The target was a DUF4468 domain-containing protein from Bacteroidota.

Target sequence: MLFTFTKAHKIMKHSTTILIIISVFISSFQLRENSNTRDQESKVVNGSIEINASTAKVWDIITNEDHAKILGNIFVKNGFVKSDWKLNSKVHFIYEPDYIVYSGIITKITEEEFIQIDYNINGLEYVEKFTIEKLGSVAKLSAVISPYGNDYNKQKATWQNWLLKVKELSEKSQK

Starting minibinder sequence: MRKPYEEMTPEERRELAADFVRRIDDALGSPSLDAVKAELRDYIRSLTRGQAMEFFFLQIDEVHRRAQ

A model of the two together, with the target as the first chain:
């Protein structure tokens, strides 16, 4: 009885602590989602960068799993995106070892030109759009992601670093 | 110790997550639990979505480590 009671107490304590951590995590997202109906929760990250590479190369960097961990690491260490990169395919954000944290759906895609991914993350709906334009001998990559709220400045900075990394990888491969 | 999350080392991030887990665990069944929960919530709100997810999993890892 004493041995069984001690084991049951450990299991109960461990479960309670996990439940509290989950509850706090969810509540931090729910407050962000509840703010989405206000003007301050309608902010849009717009960024672009010119890349000395072909549109085909830029497309390959964005969609090739060989680069997914480098690009994902800009957002979170040990995070990466996995997708078949086709219309109606899922885009999974994975945290190691194989945790699917959230998923989006590719609702529009034109090879070497455009990707739209629609996400629903714990009730938060947001959209990522990527455009690649050929400008003579260079490509222009644009990212339009919305909506954001109080996290806008940090998210904008992170996406700027992502654009820089795509440029770096694209241009490195051309040499 | 007011580094932005993105400037913290992996070990510093893990240590902060472990500190929050320990403080919640120690506060179970006491009125101080509400204060620890509020502090953790406010911290998470200061993070990007990716950072918040990483930090969540660091906390889960620590809870599992303490149970085993």
């Amino acid at each position: 009885m004493l041995f069984t009671f001690t084991k049951a107490h450990k299991i109960m304590k461990h479960s309670t602590t996990i439940l509290i951590i989950i509850s706090v995590f969810i509540s931090s997202f729910q407050l962000r989602e509840n703010s989405n109906t206000r003007d301050q929760e309608s902010k849009v990250v717009n960024g672009s960068i010119e890349i000395n590479a072909s549109t085909a190369k830029v497309w390959d960097i964005i969609t090739n799993e060989d680069h997914a961990k480098i690009l994902g690491n800009i957002f979170v260490k040990n995070g990466f995106v996995k997708s078949d990169w086709k219309l109606n395919s899922k885009v999974h954000f994975i945290y190691e070892p194989d945790y699917i944290v959230y998923s989006g759906i590719i609702t529009k895609i034109t090879e070497e030109e455009f990707i739209q991914i629609d996400y629903n993350i714990n009730g938060l709906e947001y959209v990522e759009k990527f455009t690649i334009e050929k400008l003579g001998s260079v490509a222009k990559l644009s990212a339009v992601i919305s909506p954001y709220g109080n996290d806008y400045n940090k998210q904008k900075a992170t996406w700027q670093n992502w654009l820089l990394k795509v440029k770096e990888l694209s241009e490195k491969s051309q040499k | 110790m007011r580094k932005p999350y993105e400037e913290m080392t992996p070990e510093e991030r893990r240590e902060l997550a472990a500190d929050f887990v320990r403080r919640i665990d120690d506060a179970l069944g006491s009125p101080s639990l509400d204060a620890v929960k509020a502090e953790l919530r406010d911290y998470i709100r200061s993070l990007t979505r990716g950072q918040a997810m990483e930090f969540f999993f660091l906390q889960i890892d620590e809870v599992h480590r303490r149970a085993q």

Nothing was measured in a laboratory: every structure was computed, and every effect was judged from the predicted interface.

The first step put tyrosine in place of the binder's Arg49, in helix 3, which lay against target Phe29 and Tyr148 and hydrogen-bonded to the Pro147 backbone. The prediction was essentially unchanged, and the starting design remained the incumbent. The ring met target Phe29, Leu124 and Tyr126, perhaps making up for the lost hydrogen bond.

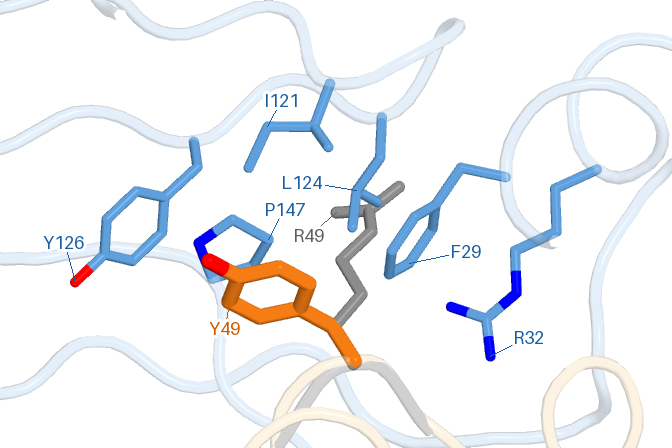
Tyrosine in place of Arg49 near target Phe29, Leu124 and Tyr126, with the old side chain gray, the new one orange and target residues blue. Each close-up shows one of several predicted models, with close polar atoms joined by dashes; the text counts only contacts that most of the models share.

The second step placed phenylalanine at Met53, a helix 3 residue touching target Phe25, Val101 and Tyr102. This design came out ahead in the prediction and became the incumbent. The binder shifted, and Phe53 settled against target Phe25, Phe29 and Leu124, an oily patch that probably suited a large nonpolar side chain.

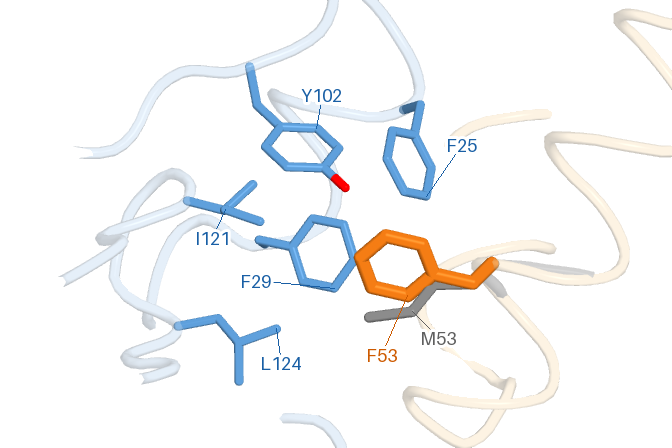
Phenylalanine in place of Met53, near target Phe25, Phe29 and Leu124.

Next came leucine in place of Arg49, which now touched target Leu124 and bonded to the Pro147 backbone, and tyrosine in place of Ala52, which grazed target Phe25 and Phe29. The predicted loss was large, and the pair was dropped. No reliable binding arrangement emerged. Tyrosine may have been too bulky for position 52, but neither change was tested alone.

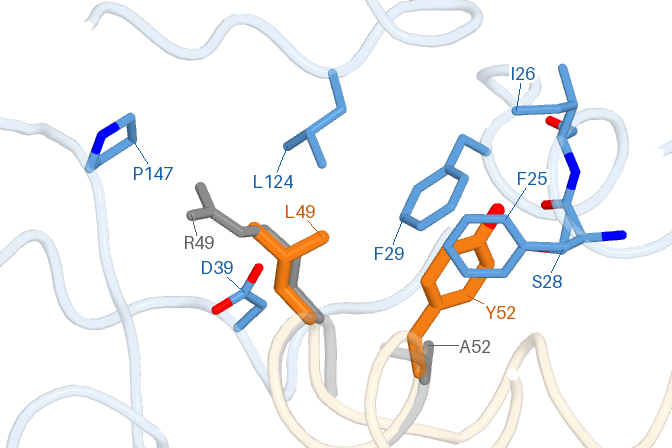
Leucine in place of Arg49 and tyrosine in place of Ala52, near target Phe25, Phe29 and Leu124.

The fourth step tried methionine in place of the same Arg49, with alanine in place of Val63, which rested on target His14 from late in helix 3. The changes were predicted to stabilize the complex, and both were kept. Met49 lay among target Phe29, Tyr126 and Tyr148, while Ala63 touched target Ile18 and made a backbone hydrogen bond to His14. The binder also moved, bringing its Glu6, Pro10 and Arg13 against target Phe75, Asn78 and Val76, respectively. A flexible nonpolar chain plausibly fitted the aromatic cluster, though the credit could not be divided.

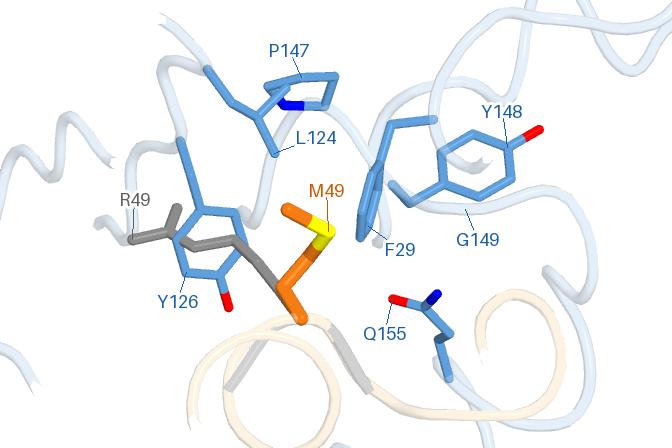
Methionine in place of Arg49, among target Phe29, Tyr126 and Tyr148.

The fifth step introduced glutamine in place of both Glu7, a loop residue brushing target Lys77, and Arg41, which met target Ser28 from helix 2. It also put arginine in place of Glu54, a helix 3 neighbor of target Val76, Phe93 and Val101. The design fell behind in the prediction and was set aside. Gln7 had no stable contact, Gln41 hydrogen-bonded to target Ser27, and Arg54 formed a salt bridge with target Asp151. These bonds apparently did not offset a shift that broke the contacts of binder Glu6, Pro10 and Arg13.

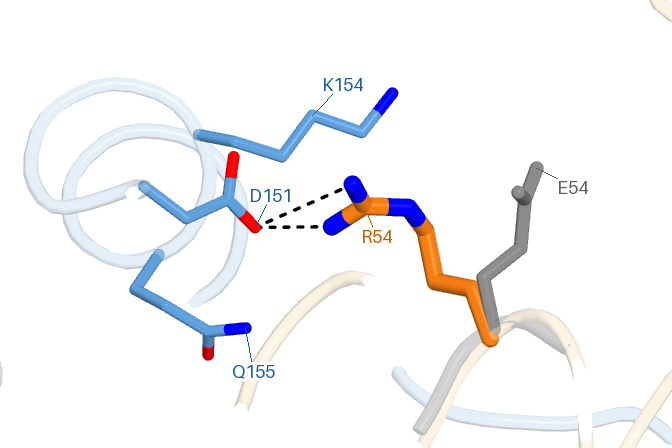
Arginine in place of Glu54, near target Asp151, Lys154 and Gln155.

In the sixth step, tryptophan replaced Arg13 of helix 1, which touched target Val76 and bonded to the Lys77 backbone. Methionine replaced Leu40, which met target Val24 from helix 2, and leucine replaced Gln51, which bonded to the target's Phe75 backbone from helix 3. By the model, this variant was far less likely to bind, and it was discarded. It could not be placed with confidence, possibly because polar links to the same stretch of target backbone were removed together.

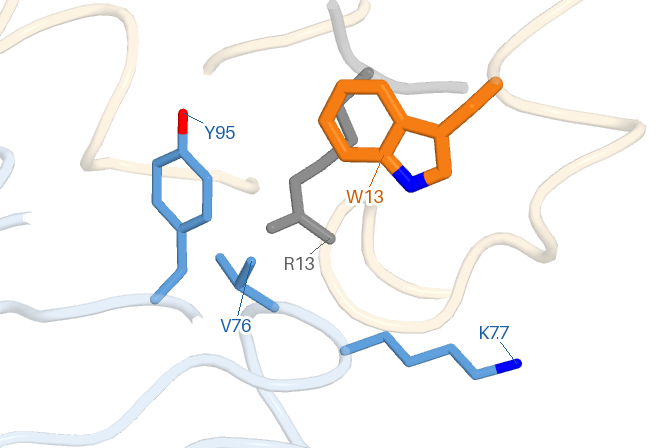
Tryptophan in place of Arg13, beside target Val76, Lys77 and Tyr95.

The seventh step used serine in place of Thr48, a loop residue against target Phe75, Gln155 and Thr158, and phenylalanine in place of Met49, with its aromatic neighbors. A predicted loss left the incumbent standing. Phe49 kept those neighbors and added target Leu124, but Ser48 lost threonine's packing, and the shifted binder left target Phe75, Val76 and Asn78. Either the missing methyl group or the rigid ring could have been responsible.

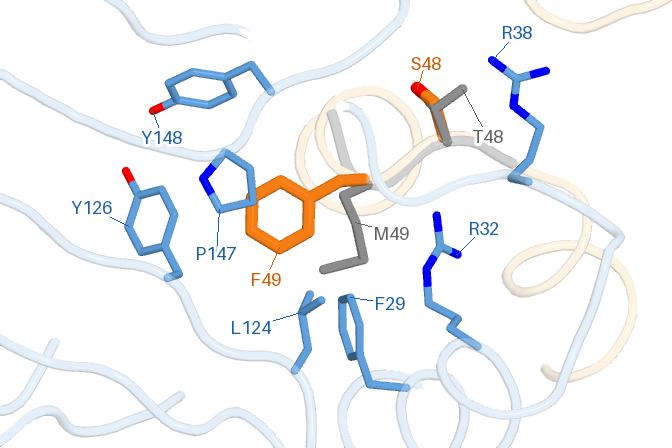
Phenylalanine in place of Met49 and serine in place of Thr48, near target Phe29, Tyr126 and Tyr148.

Phenylalanine in place of Met49 returned in the eighth step. With it came alanine in place of Glu6, a loop residue touching target Phe75 and salt-bridged to Lys154, and isoleucine in place of Phe57, which met target Tyr102 and Ile121 from helix 3. The set was predicted to destabilize the complex and was not kept. Ala6 only skimmed target Asn150, Phe49 met Phe29, Ile121 and Leu124, and Ile57 moved to target Val76. Both Phe49 variants displaced the binder, suggesting, without isolating the cause, that methionine fitted better.

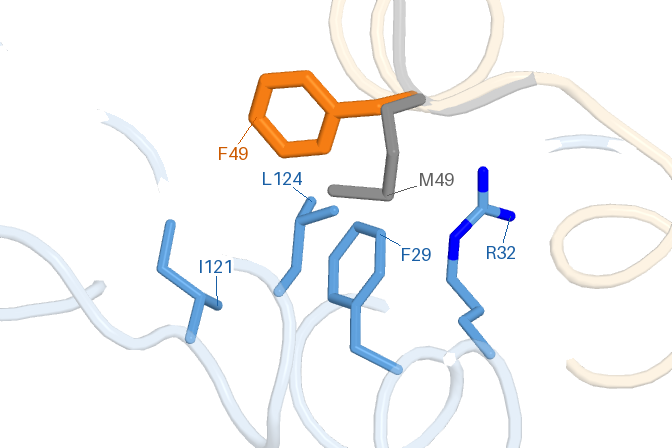
Phenylalanine in place of Met49, near target Phe29, Ile121 and Leu124.

The ninth step altered helix 3 with valine in place of Phe53, tryptophan in place of Phe56 and valine in place of Ala67. Phe53 had been enclosed by target Phe25, Tyr102, Tyr119, Ile121 and Tyr126. Phe56 had touched target Ile21, Ile22, Phe25 and Ile121, and Ala67 had touched His14. The variant came out behind in the prediction and was rejected. Val53 reached only target Tyr102, Trp56 kept only Ile22 and Phe25, and Val67 stayed on His14. Thinner hydrophobic packing was the likely cost.

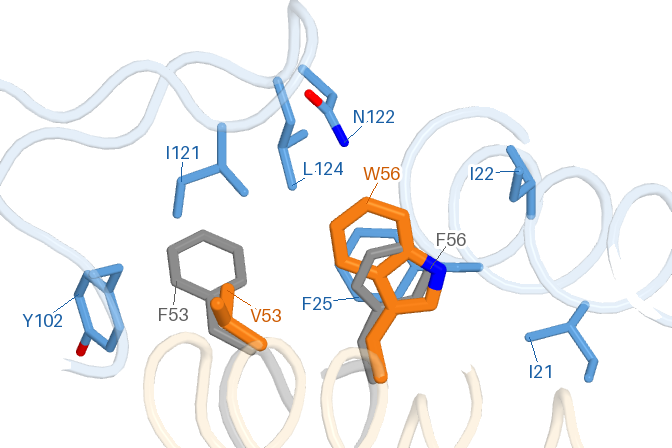
Tryptophan in place of Phe56 and valine in place of Phe53, near target Ile22, Phe25 and Tyr102.

The tenth step put glutamate in place of Gly50, in helix 3, whose backbone hydrogen-bonded to target Tyr102. The prediction hardly moved, so the incumbent stayed. In a shifted complex, Glu50 bonded to the target's Gly149 backbone and touched Asp151, perhaps balancing the contacts lost by binder Glu6, Pro10 and Arg13.

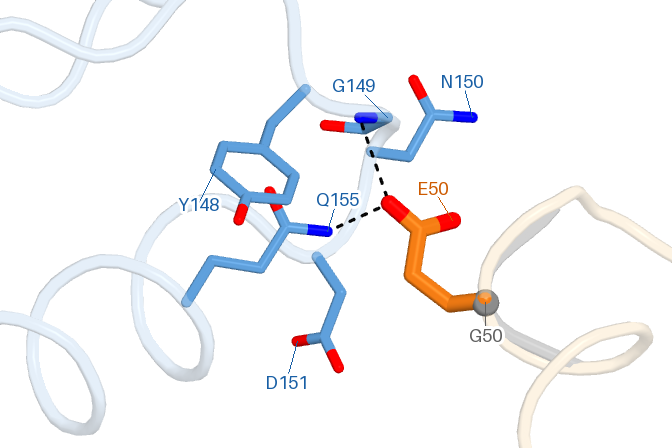
Glutamate in place of Gly50, near target Gly149, Asp151 and Gln155.

The eleventh step again used glutamate in place of Gly50, now with alanine in place of both Lys37 and Phe57. Lys37 had met target Ile20 and Val24 from helix 2, and Phe57 had met target Tyr102 and Ile121. The result was a large predicted gain and a new incumbent. Glu50 now lay against target Phe75 and hydrogen-bonded to Tyr126, Gln155 and Trp159, despite the like charge of target Glu128 nearby. Ala37 grazed target Val24, and Ala57 touched Val101. Since glutamate alone had been neutral, one or both alanines probably allowed it to reach these hydrogen-bond donors.

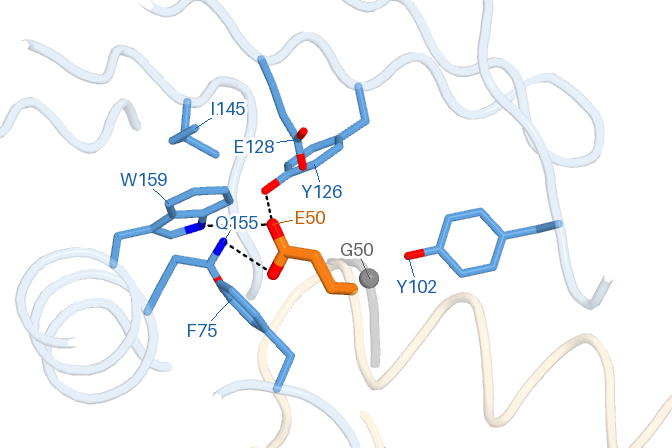
Glutamate in place of Gly50, among target Tyr126, Glu128, Gln155 and Trp159.

The twelfth step tested alanine in place of Arg45, in helix 2. The arginine had bonded to the target's Ser28 backbone, touched Ser28 and Asn150, and shared a backbone hydrogen bond with Asp151. The change was predicted to destabilize the complex severely and was abandoned. Ala45 touched only target Leu31, and the binder slid, losing links to target Lys77 and Lys154. The long, bond-donating side chain had apparently held it in register.

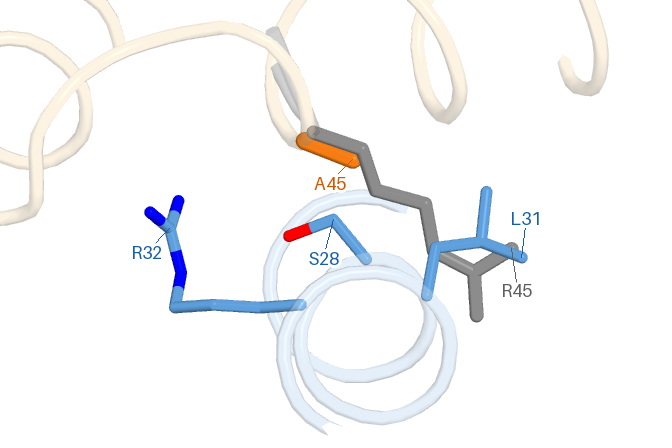
Alanine in place of Arg45, near target Ser28, Leu31 and Arg32.

The thirteenth step tried glutamine in place of that Arg45, glutamate in place of Arg13, which bonded to the target's Lys77 backbone, and isoleucine in place of Leu58, which touched target Tyr95 from helix 3. This design finished far behind in the prediction and was dropped. Glu13 and Ile58 made no lasting contact, and Gln45 touched target Ser28 and Leu31 without arginine's hydrogen bonds. Given the alanine result, losing Arg45 may have been enough to explain the outcome.

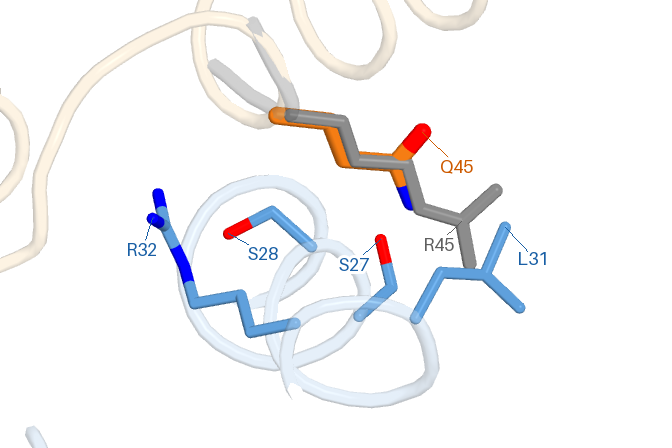
Glutamine in place of Arg45, near target Ser27, Ser28 and Leu31.

The fourteenth step made a single change, valine in place of Phe53, within the pocket lined by target Phe25, Tyr102, Tyr119, Ile121 and Tyr126. The model rated binding much less likely, and the incumbent was retained. No dependable complex was found, probably because valine was too short to fill the pocket.

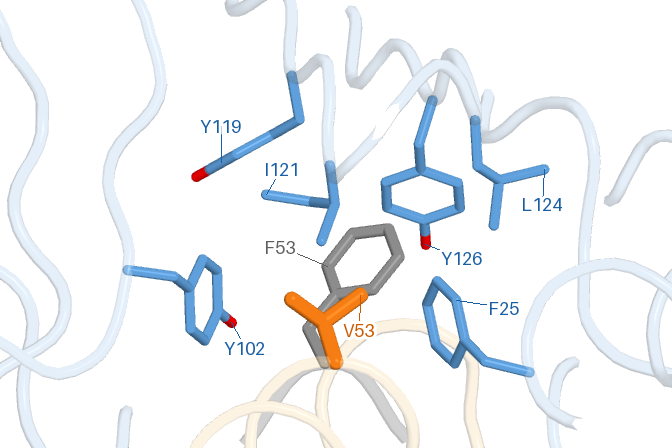
Valine in place of Phe53, amid target Phe25, Tyr102, Ile121 and Tyr126.

The fifteenth step put threonine in place of Asp25, which formed a salt bridge with target Lys13 and a hydrogen bond with Thr17 from helix 1. Methionine replaced Leu47, a loop residue skimming target Lys154, and glutamine replaced Met49, which nestled among target Phe29, Leu124, Tyr126, Tyr148, Gly149 and Gln155. A steep predicted loss followed, and nothing was carried forward. Thr25 still touched target Lys13 and bonded to Thr17, Met47 had no steady partner, and Gln49 made only glancing contacts. The polar amide was probably a poor substitute for methionine's nonpolar packing.

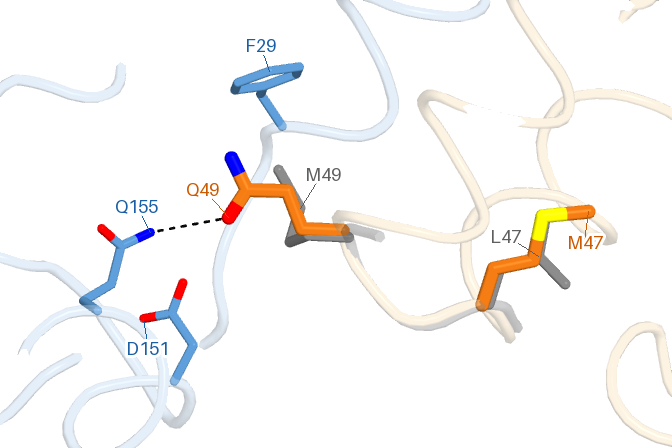
Glutamine in place of Met49 and methionine in place of Leu47, near target Phe29, Asp151 and Gln155.

The sixteenth step paired threonine in place of the same Asp25 with isoleucine in place of Phe53, in its aromatic pocket. The pair came out ahead in the prediction and entered the incumbent. Thr25 behaved as before, and Ile53 held target Tyr102, Ile121 and Tyr126, while binder Tyr5, Glu6 and Ile24 gained contacts with target Val76, Lys77 and Thr17, respectively. One carbon longer than valine, isoleucine seemed to reach far enough into the pocket, although the gain could not be assigned to either change.

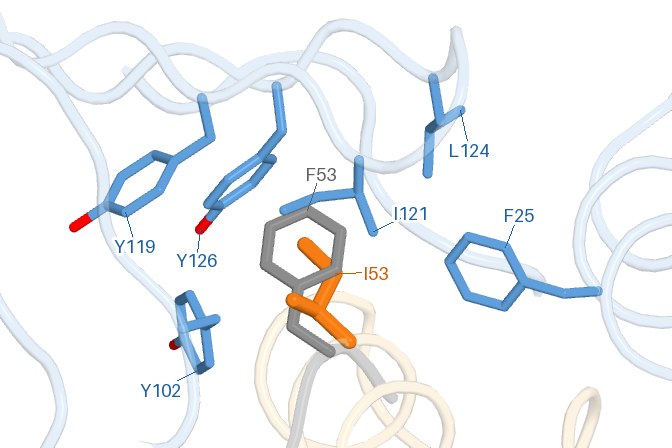
Isoleucine in place of Phe53, amid target Tyr102, Ile121 and Tyr126.

The seventeenth step used glutamine in place of Glu50, which bonded to target Tyr126, Gln155 and Trp159. It added lysine in place of Phe56, which covered target Ile21, Ile22, Phe25, Ile121 and Asn122, and valine in place of Ala57, beside target Val101. The variant was far less likely to bind, by the model, and was rejected. Gln50 bonded to target Tyr126 and Glu128 but lost Gln155 and Trp159, Lys56 kept only Phe25, and Val57 stayed on Val101. A weakened hydrogen-bond network and a charge on an oily surface were both plausible causes.

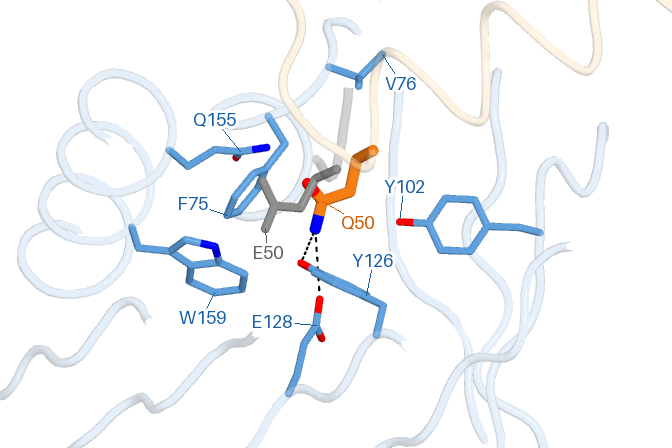
Glutamine in place of Glu50, near target Tyr126, Glu128, Gln155 and Trp159.

The best design was that of the sixteenth step, far ahead of the start in the prediction and with a confidently modelled interface. It carried Thr25, Ala37, Met49, Glu50, Ile53, Ala57 and Ala63.

Final sequence: MRKPYEEMTPEERRELAADFVRRITDALGSPSLDAVAAELRDYIRSLTMEQAIEFFALQIDEAHRRAQ

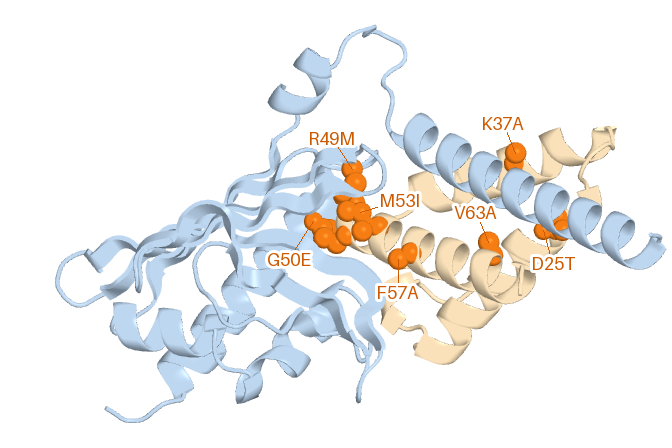
The final complex, with the target pale blue, the binder pale orange and side chains that differ from the start as orange spheres.

The predictions favored a binder that presented nonpolar side chains from helix 3: flexible methionine at 49 against target Phe29, Tyr126 and Tyr148, isoleucine or phenylalanine at 53 against Tyr102, Ile121 and Tyr126, and phenylalanine at 56 over Ile21, Ile22 and Phe25. They also favored polar anchors, namely Arg45 at the target's Ser28 backbone and Glu50 at target Tyr126, Gln155 and Trp159, the latter when accompanied by alanines at 37 and 57. Binder Arg13 and Gln51, bonded to the target backbone at Lys77 and Phe75, appeared worth keeping, though neither was changed alone.

The clearest things to avoid, by the model, were alanine at 45 and valine at 53. On weaker evidence from combined changes, the predictions also disfavored glutamine at 45, 49 or 50, phenylalanine at 49, a bulky residue at 52, and lysine or tryptophan at 56.